User: The target is a single-strand binding protein family member from Pucciniales, possibly just one domain of it.

Target sequence: MSAPLSRGLSHTVRSSIQRNPIQTISTRNYARLTLIGNLVQDARVIERGGDKEPMVALKVATADPLGREAREAGKEPTSSFHDVLSFNAGLNKYLAEFKKGSLVHVQADVRMQPQEQNDPSNYQPAVVRLTLREINKLRNPKTE

Starting binder sequence: SEEEMRAIALFIRLMRGLAAAYYAGATPEEFRAVYEGIRASLKENVTDPDLLETHLKSLNAQFDEKLDDIRRRQ

This is the structural model for those sequences.
Amino acid sequence: MSAPLSRGLSHTVRSSIQRNPIQTISTRNYARLTLIGNLVQDARVIERGGDKEPMVALKVATADPLGREAREAGKEPTSSFHDVLSFNAGLNKYLAEFKKGSLVHVQADVRMQPQEQNDPSNYQPAVVRLTLREINKLRNPKTE
Amino acid sequence: SEEEMRAIALFIRLMRGLAAAYYAGATPEEFRAVYEGIRASLKENVTDPDLLETHLKSLNAQFDEKLDDIRRRQ
Repeated sequence: MSAPLSRGLSHTVRSSIQRNPIQTISTRNYARLTLIGNLVQDARVIERGGDKEPMVALKVATADPLGREAREAGKEPTSSFHDVLSFNAGLNKYLAEFKKGSLVHVQADVRMQPQEQNDPSNYQPAVVRLTLREINKLRNPKTE
Repeated sequence: SEEEMRAIALFIRLMRGLAAAYYAGATPEEFRAVYEGIRASLKENVTDPDLLETHLKSLNAQFDEKLDDIRRRQ
């Protein structure tokens, strides 16, 4: 029984690992956040000045999970609000149409932006910065 | 509704497939073939016309943007 041959995959395996999202993700550090939630306002087109293309800002609400006790008591969940920025000119034309109430599925890159520490008695925590990678509209807003 | 939730779940699964093809380095022809399969599946399985229109519009926007990006890599 001859030993199985690698199909000359040394270069292909490296390329697949480096370029295949599943293989690349498993070999590189990254931070990504996935959201399914509703826009709390219309998408906002924001001009950046100079020769920069406009960006689009989205604010997505997600329901915070309830513990068993709160759910059994009939409490409503609180919401978290996520600011997501898109610098992608191709997608921004599509995003500019998004209205308050749209149900969206978002994947965003996560960056923690440190803040200046101007007052030693008042610590400024890092701010979460979400940059759009993927978005799909799952449902239009309900009428009324 | 249960039908609406089923259609949304299908759409998420299909769009995950489009993204996977993009990140795997699909050629323009391979990427279009995946797109056409997804488009056909949505038309066959999503009966609510408003939902179908919404999902097709999203599919087309993602496809067009990613296809342009694939071509720029050449």

Model: All the structures and binding effects discussed here are computed, not measured.

User: In the first trial, what does E4Q do to the strength of the complex?

Model: It is predicted to weaken it. Glu4, in the binder's first helix, forms a salt bridge with target Arg139, whereas the neutral Gln4 only grazes that arginine. The negative charge seems to be what makes this position useful, and the starting design remains the reference.

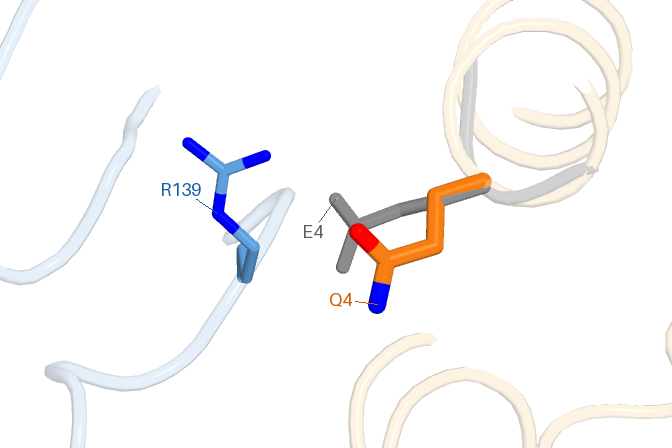
E4Q beside target Arg139, with the old side chain in gray, the new one in orange and the target in blue. These views use one predicted model apiece and draw its polar contacts as dashes; the text goes by what most predictions agree on, which may be fewer bonds.

User: True or false: Q62N makes the design a weaker binder.

Model: False, it is predicted to bind more strongly. In the binder's third helix, Gln62 hydrogen-bonds to the backbone of target Ile135. Asn62 keeps that bond and adds one to target Asn136, so the shorter side chain apparently places its amide better along this strand. The variant becomes the reference.

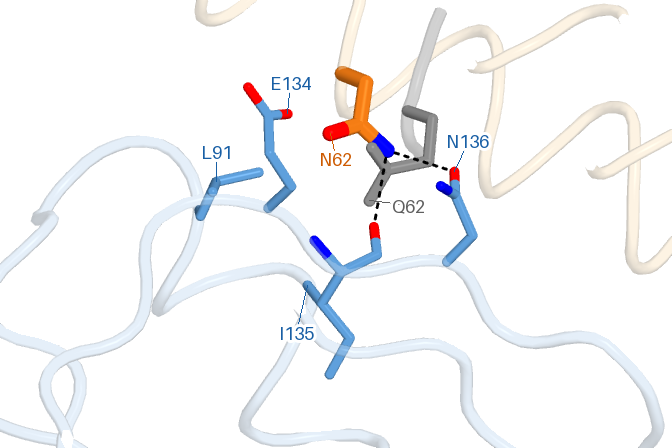
Q62N with target Leu91, Glu134, Ile135 and Asn136.

User: Does F11H push the affinity up or down?

Model: Down, and steeply, in the prediction. Phe11 in the binder's first helix rests against target Asn136 and Leu138, while His11 hardly reaches either. Binder Leu51 also loses contact with target Arg139. A smaller, more polar ring is probably a poor cover for the hydrophobic leucine, and Phe11 stays.

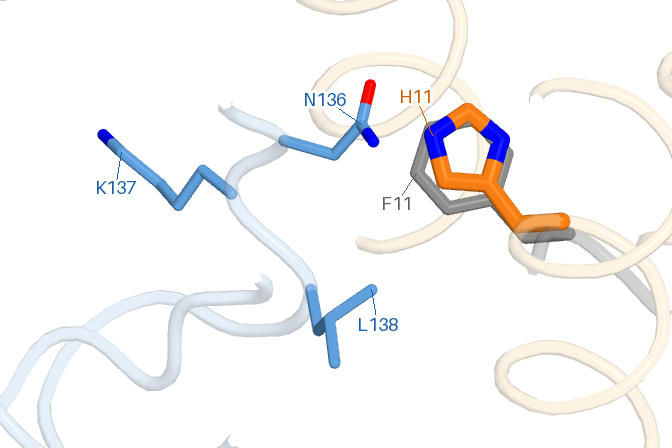
F11H with target Asn136, Lys137 and Leu138.

User: Explain whether the variant with Y23I, A24L and E30L gains or loses affinity compared with the reference.

Model: It loses predicted affinity and is set aside. Binder Tyr23, in the first helix, lies against target Ile25 and hydrogen-bonds to target Glu134. Ile23 has no hydroxyl to offer and makes no lasting contact. Binder positions 24 and 30 stay clear of the target before and after, so the tyrosine is the likeliest cause, though the changes are not tested separately.

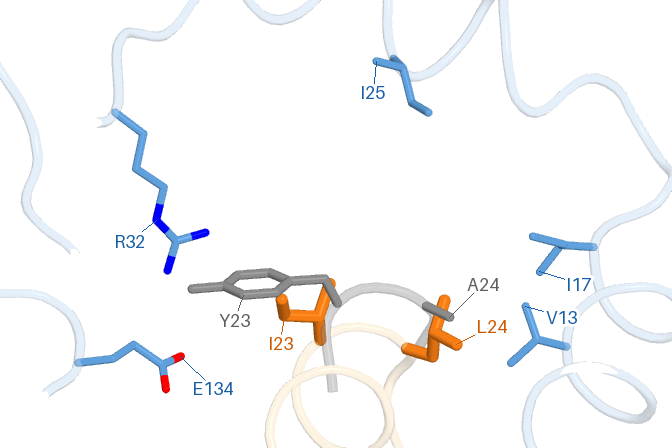
Y23I and A24L, with target residues including Ile25, Arg32 and Glu134.

User: Is H55F a favourable change for binding?

Model: No, it is predicted to be very unfavourable. His55, in the binder's third helix, both leans on target Leu138 and hydrogen-bonds to its backbone. Phe55 preserves the packing but cannot make the bond, and binder Leu51 loses its contact with target Arg139. This spot appears to need a polar group as well as a ring, so His55 stays.

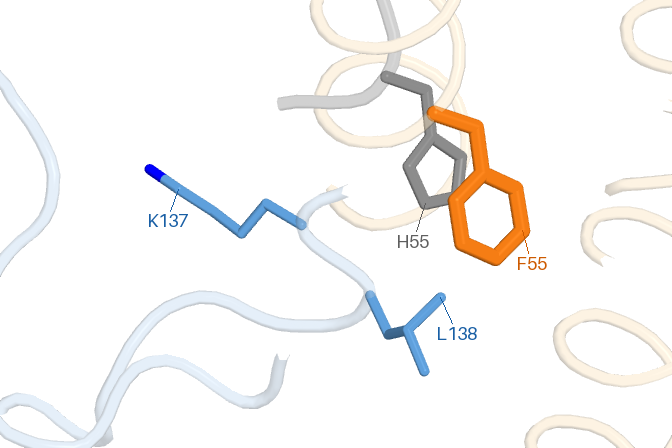
H55F with target Lys137 and Leu138.

User: What do F11D, S58D and E65D together do to the complex?

Model: They are predicted to weaken it severely, leaving no reliable binding arrangement. In the reference, binder Phe11 covers target Asn136 and Leu138, binder Ser58 hydrogen-bonds to target Tyr94 and Asn136, and binder Glu65 meets target Asn88, Gly90 and Leu91. Burying charged aspartates at such sites could be costly, but no single change can be blamed. None is kept.

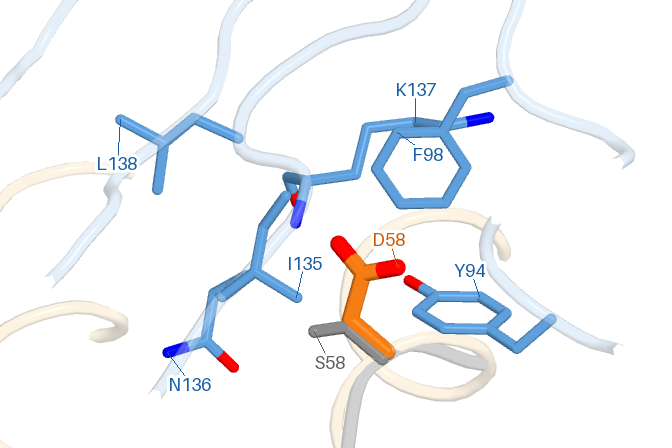
S58D, with the variant laid onto the earlier design's pose, near target Tyr94, Asn136 and Leu138.

User: True or false: K66N makes the binder weaker.

Model: True, its computed binding is much weaker. Lys66, in the binder's third helix, forms a salt bridge with target Glu134, while the short, neutral Asn66 finds no stable partner. Binder Tyr23 also loses its bond to Glu134, and binder Leu51 and Glu65 slip from target Arg139 and Gly90, respectively. The charge pair may steady the wider interface, and Lys66 is retained.

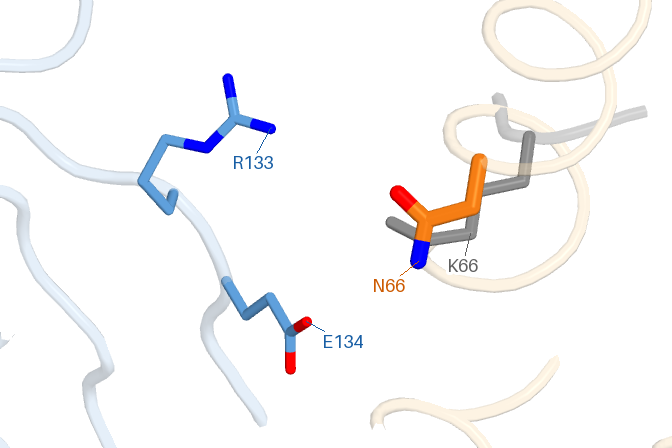
K66N with target Arg133 and Glu134.

User: In your view, does A19K move the affinity up or down?

Model: Neither direction, according to the prediction. Ala19, in the binder's first helix, only brushes target Glu134. Lys19 lies against it and hydrogen-bonds to target Gln107, yet these contacts bring no clear gain, perhaps because ordering a long, flexible side chain has a cost. The reference is unchanged.

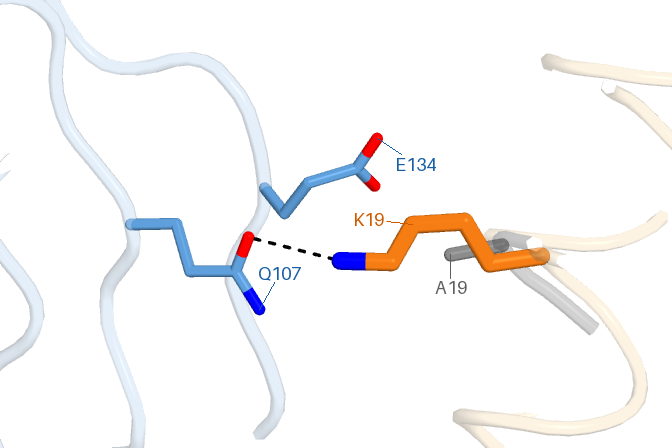
A19K with target Gln107 and Glu134.

User: Does the A61K variant gain or lose affinity against the reference?

Model: It loses a great deal of predicted affinity. Ala61, in the binder's third helix, sits against target Tyr94. Lys61 still touches that ring, but the binder shifts and its Glu65 no longer packs against target Asn88. There seems to be too little room for a long side chain, so Ala61 stays.

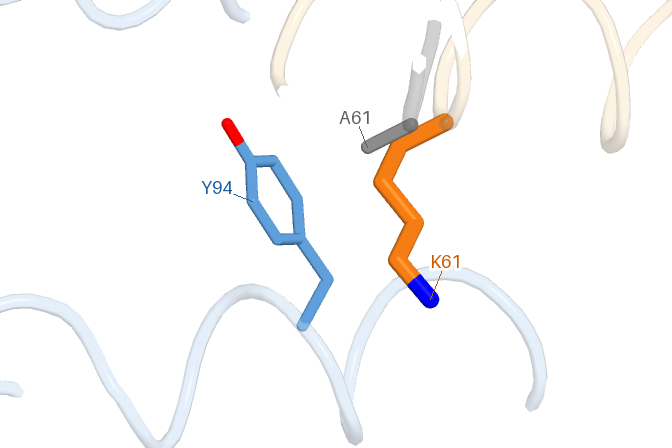
A61K beside target Tyr94.

User: Is the combination of E4Y, M15L and G25L favourable?

Model: No, it is modelled as highly unfavourable and is dropped. Binder Tyr4 trades the salt bridge with target Arg139 for a hydrogen bond and packing. Binder Leu15 keeps the methionine's contact with target Asn136 and adds target His105, while binder loop position 25 stays out of contact.

The binder shifts, gaining some contacts, such as its Tyr23 with target Arg32, but losing others, including Ile8 with target Leu138 and Ser58's bond to target Tyr94. Losing the charge at position 4 fits the E4Q result, though the other changes may contribute.

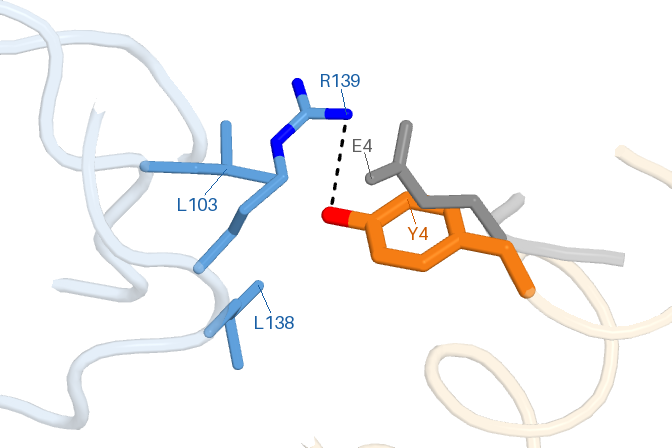
E4Y with target Leu103, Leu138 and Arg139.

User: What do I12L, A19Q and K57P do to the strength of the complex?

Model: Nothing notable is predicted, so the reference stands. In the binder's first helix, Leu12 nestles against target His105 and Leu138 as Ile12 does, and Gln19 reaches target Gln107 and Glu134 much as Lys19 does. Binder position 57 only skims target Tyr94 with either residue, and binder Leu51 loses contact with target Arg139. Proline usually disrupts helices, so the lack of a penalty is surprising, although opposing effects could cancel.

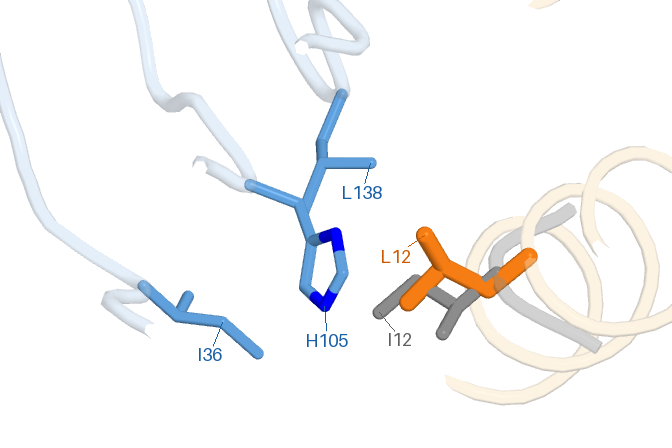
I12L with target Ile36, His105 and Leu138.

User: True or false: A61L weakens binding.

Model: True, predicted binding falls sharply. Binder Leu61 touches target Tyr94 as the alanine does, and binder Lys57 now packs there too. However, binder Tyr23 loses its bond to target Glu134, Asn62 its bond to the target Ile135 backbone, and Glu65 its packing with target Asn88. Since lysine and leucine both fare badly, size looks like the problem. Ala61 remains.

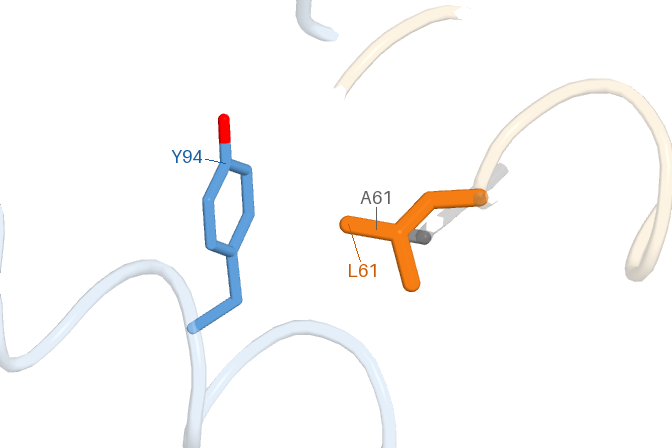
A61L beside target Tyr94.

User: Which way does T54V push the affinity?

Model: Up, in the prediction. Thr54, in the binder's third helix, contacts target Lys137 and Arg139 and hydrogen-bonds to target Asn140. Val54 gives up that bond and settles against Lys137 and Asn140, while binder Tyr23 gains a bond to target Arg133. Valine has a similar shape with a methyl replacing the hydroxyl, which may better suit the nonpolar stem of the lysine. This variant is the new reference.

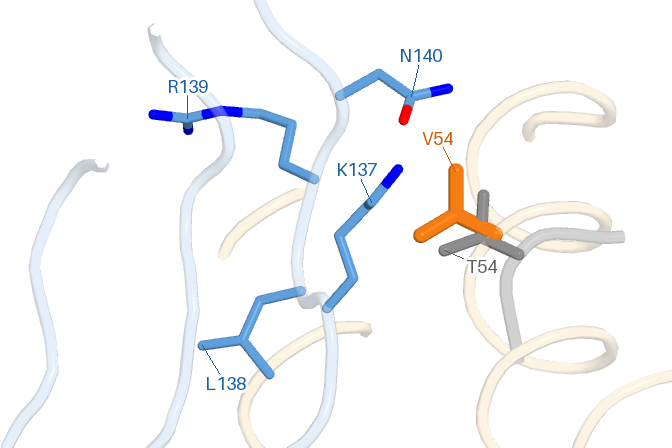
T54V with target Lys137, Leu138, Arg139 and Asn140.

User: Explain whether adding S41A, S58N and E65A gains or loses affinity.

Model: It gains predicted affinity, and all three changes are carried forward. In the binder's third helix, Asn58 keeps the serine's bonds and packing with target Tyr94 and Asn136, and its amide adds a bond to the backbone of target Lys137. Binder Ala65 gives up target Asn88 and Gly90 but still meets Leu91. Binder position 41, in the second helix, has no steady contact either way.

Elsewhere, binder Tyr23, Val54 and Lys57 gain packing with target Glu134, Arg139 and Tyr94, respectively, while binder Phe11 and Asn62 let go of target Asn136. The new backbone bond is a plausible contributor, but the credit belongs to the set.

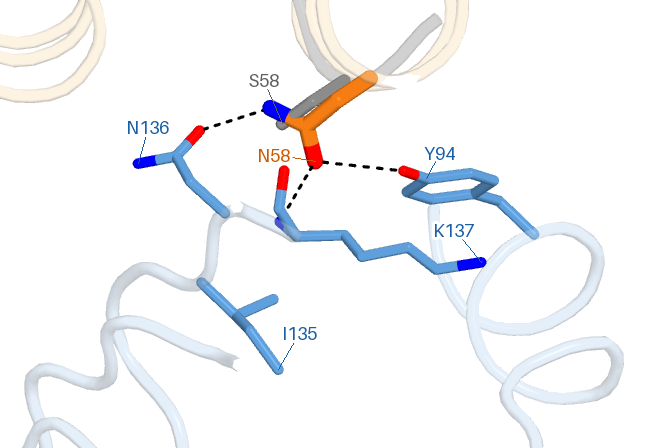
S58N with target Tyr94, Ile135, Asn136 and Lys137.

User: Is F11R favourable for binding?

Model: No, it is predicted to be very harmful. Binder Phe11 shields target Leu138, and with arginine in its place no trustworthy complex emerges. Together with the histidine result, this suggests that the position needs a hydrophobic side chain. Phe11 stays.

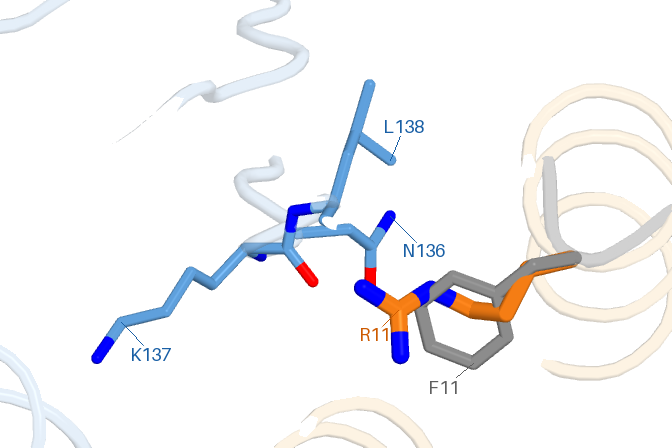
F11R, with the variant laid onto the earlier design's pose, near target Asn136, Lys137 and Leu138.

User: What do L51V, K57G and A61F do to the complex?

Model: They greatly weaken it in the prediction and are discarded. Binder Val51 loses the leucine's faint touch on target Leu138, and binder Gly57 forfeits the lysine's packing with target Tyr94 and salt bridge with target Glu97. Binder Phe61 reaches target Leu91, Tyr94 and Phe98, but the binder moves. Its Asn58 leaves Tyr94 and its Ala65 leaves Leu91, although Asn62 regains target Asn136. Crowding at position 61 would match the earlier trials, but glycine may also loosen the helix.

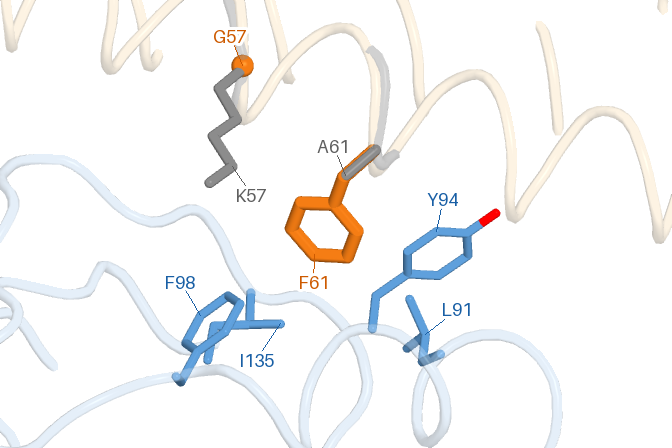
A61F and K57G, with the old binder laid onto the new pose, near target Leu91, Tyr94, Phe98 and Ile135.

User: True or false: I12A makes the binder weaker.

Model: True, it is predicted to be far weaker, with no dependable placement on the target. Binder Ile12 fits against target His105 and Leu138, and alanine is probably too small to fill that space. The similarly sized leucine is tolerated in its combined trial, which supports this reading. Ile12 is kept.

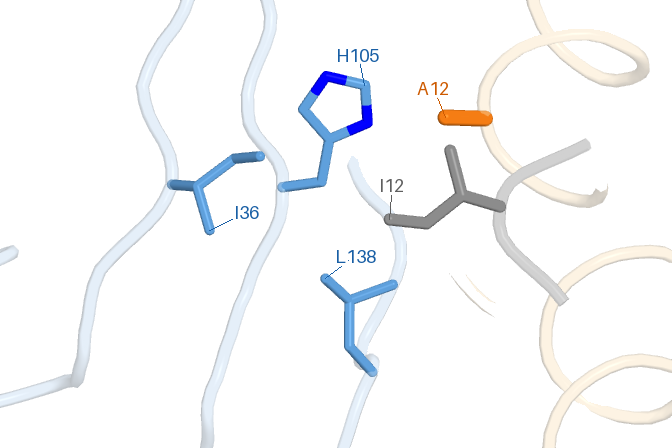
I12A with target Ile36, His105 and Leu138.

User: Which design is best overall, and what does this target want from a binder?

Model: The best carries S41A, T54V, S58N, Q62N and E65A. Its predicted binding is far better than that of the start, and its interface is modelled with confidence.

Final sequence: SEEEMRAIALFIRLMRGLAAAYYAGATPEEFRAVYEGIRAALKENVTDPDLLEVHLKNLNANFDAKLDDIRRRQ

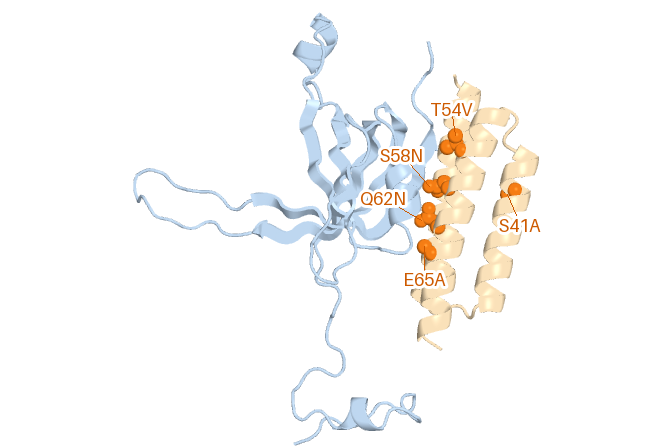
The whole final complex, with the target in pale blue, the binder in pale orange and the side chains that differ from the start as orange spheres.

The predictions favor a binder whose first and third helices grip the target's stretch from Glu134 to Asn140. Target Leu138 wants hydrophobic cover from binder Ile8, Phe11 and Ile12. Along the target's backbone, the favored partners are hydrogen-bonding side chains: binder His55, Asn58 and Asn62. Opposite charges flank this core, with binder Glu4 meeting target Arg139 and binder Lys66 meeting target Glu134, which also bonds to binder Tyr23. Valine suits binder position 54, and a small alanine suits position 61 against target Tyr94.

The predictions argue against polar or charged residues at binder position 11, a tiny one at 12, bulk at 61, and removing the hydrogen bond at 55 or the charges at 4 and 66. Extra contacts alone, as at position 19, do not ensure better predicted binding.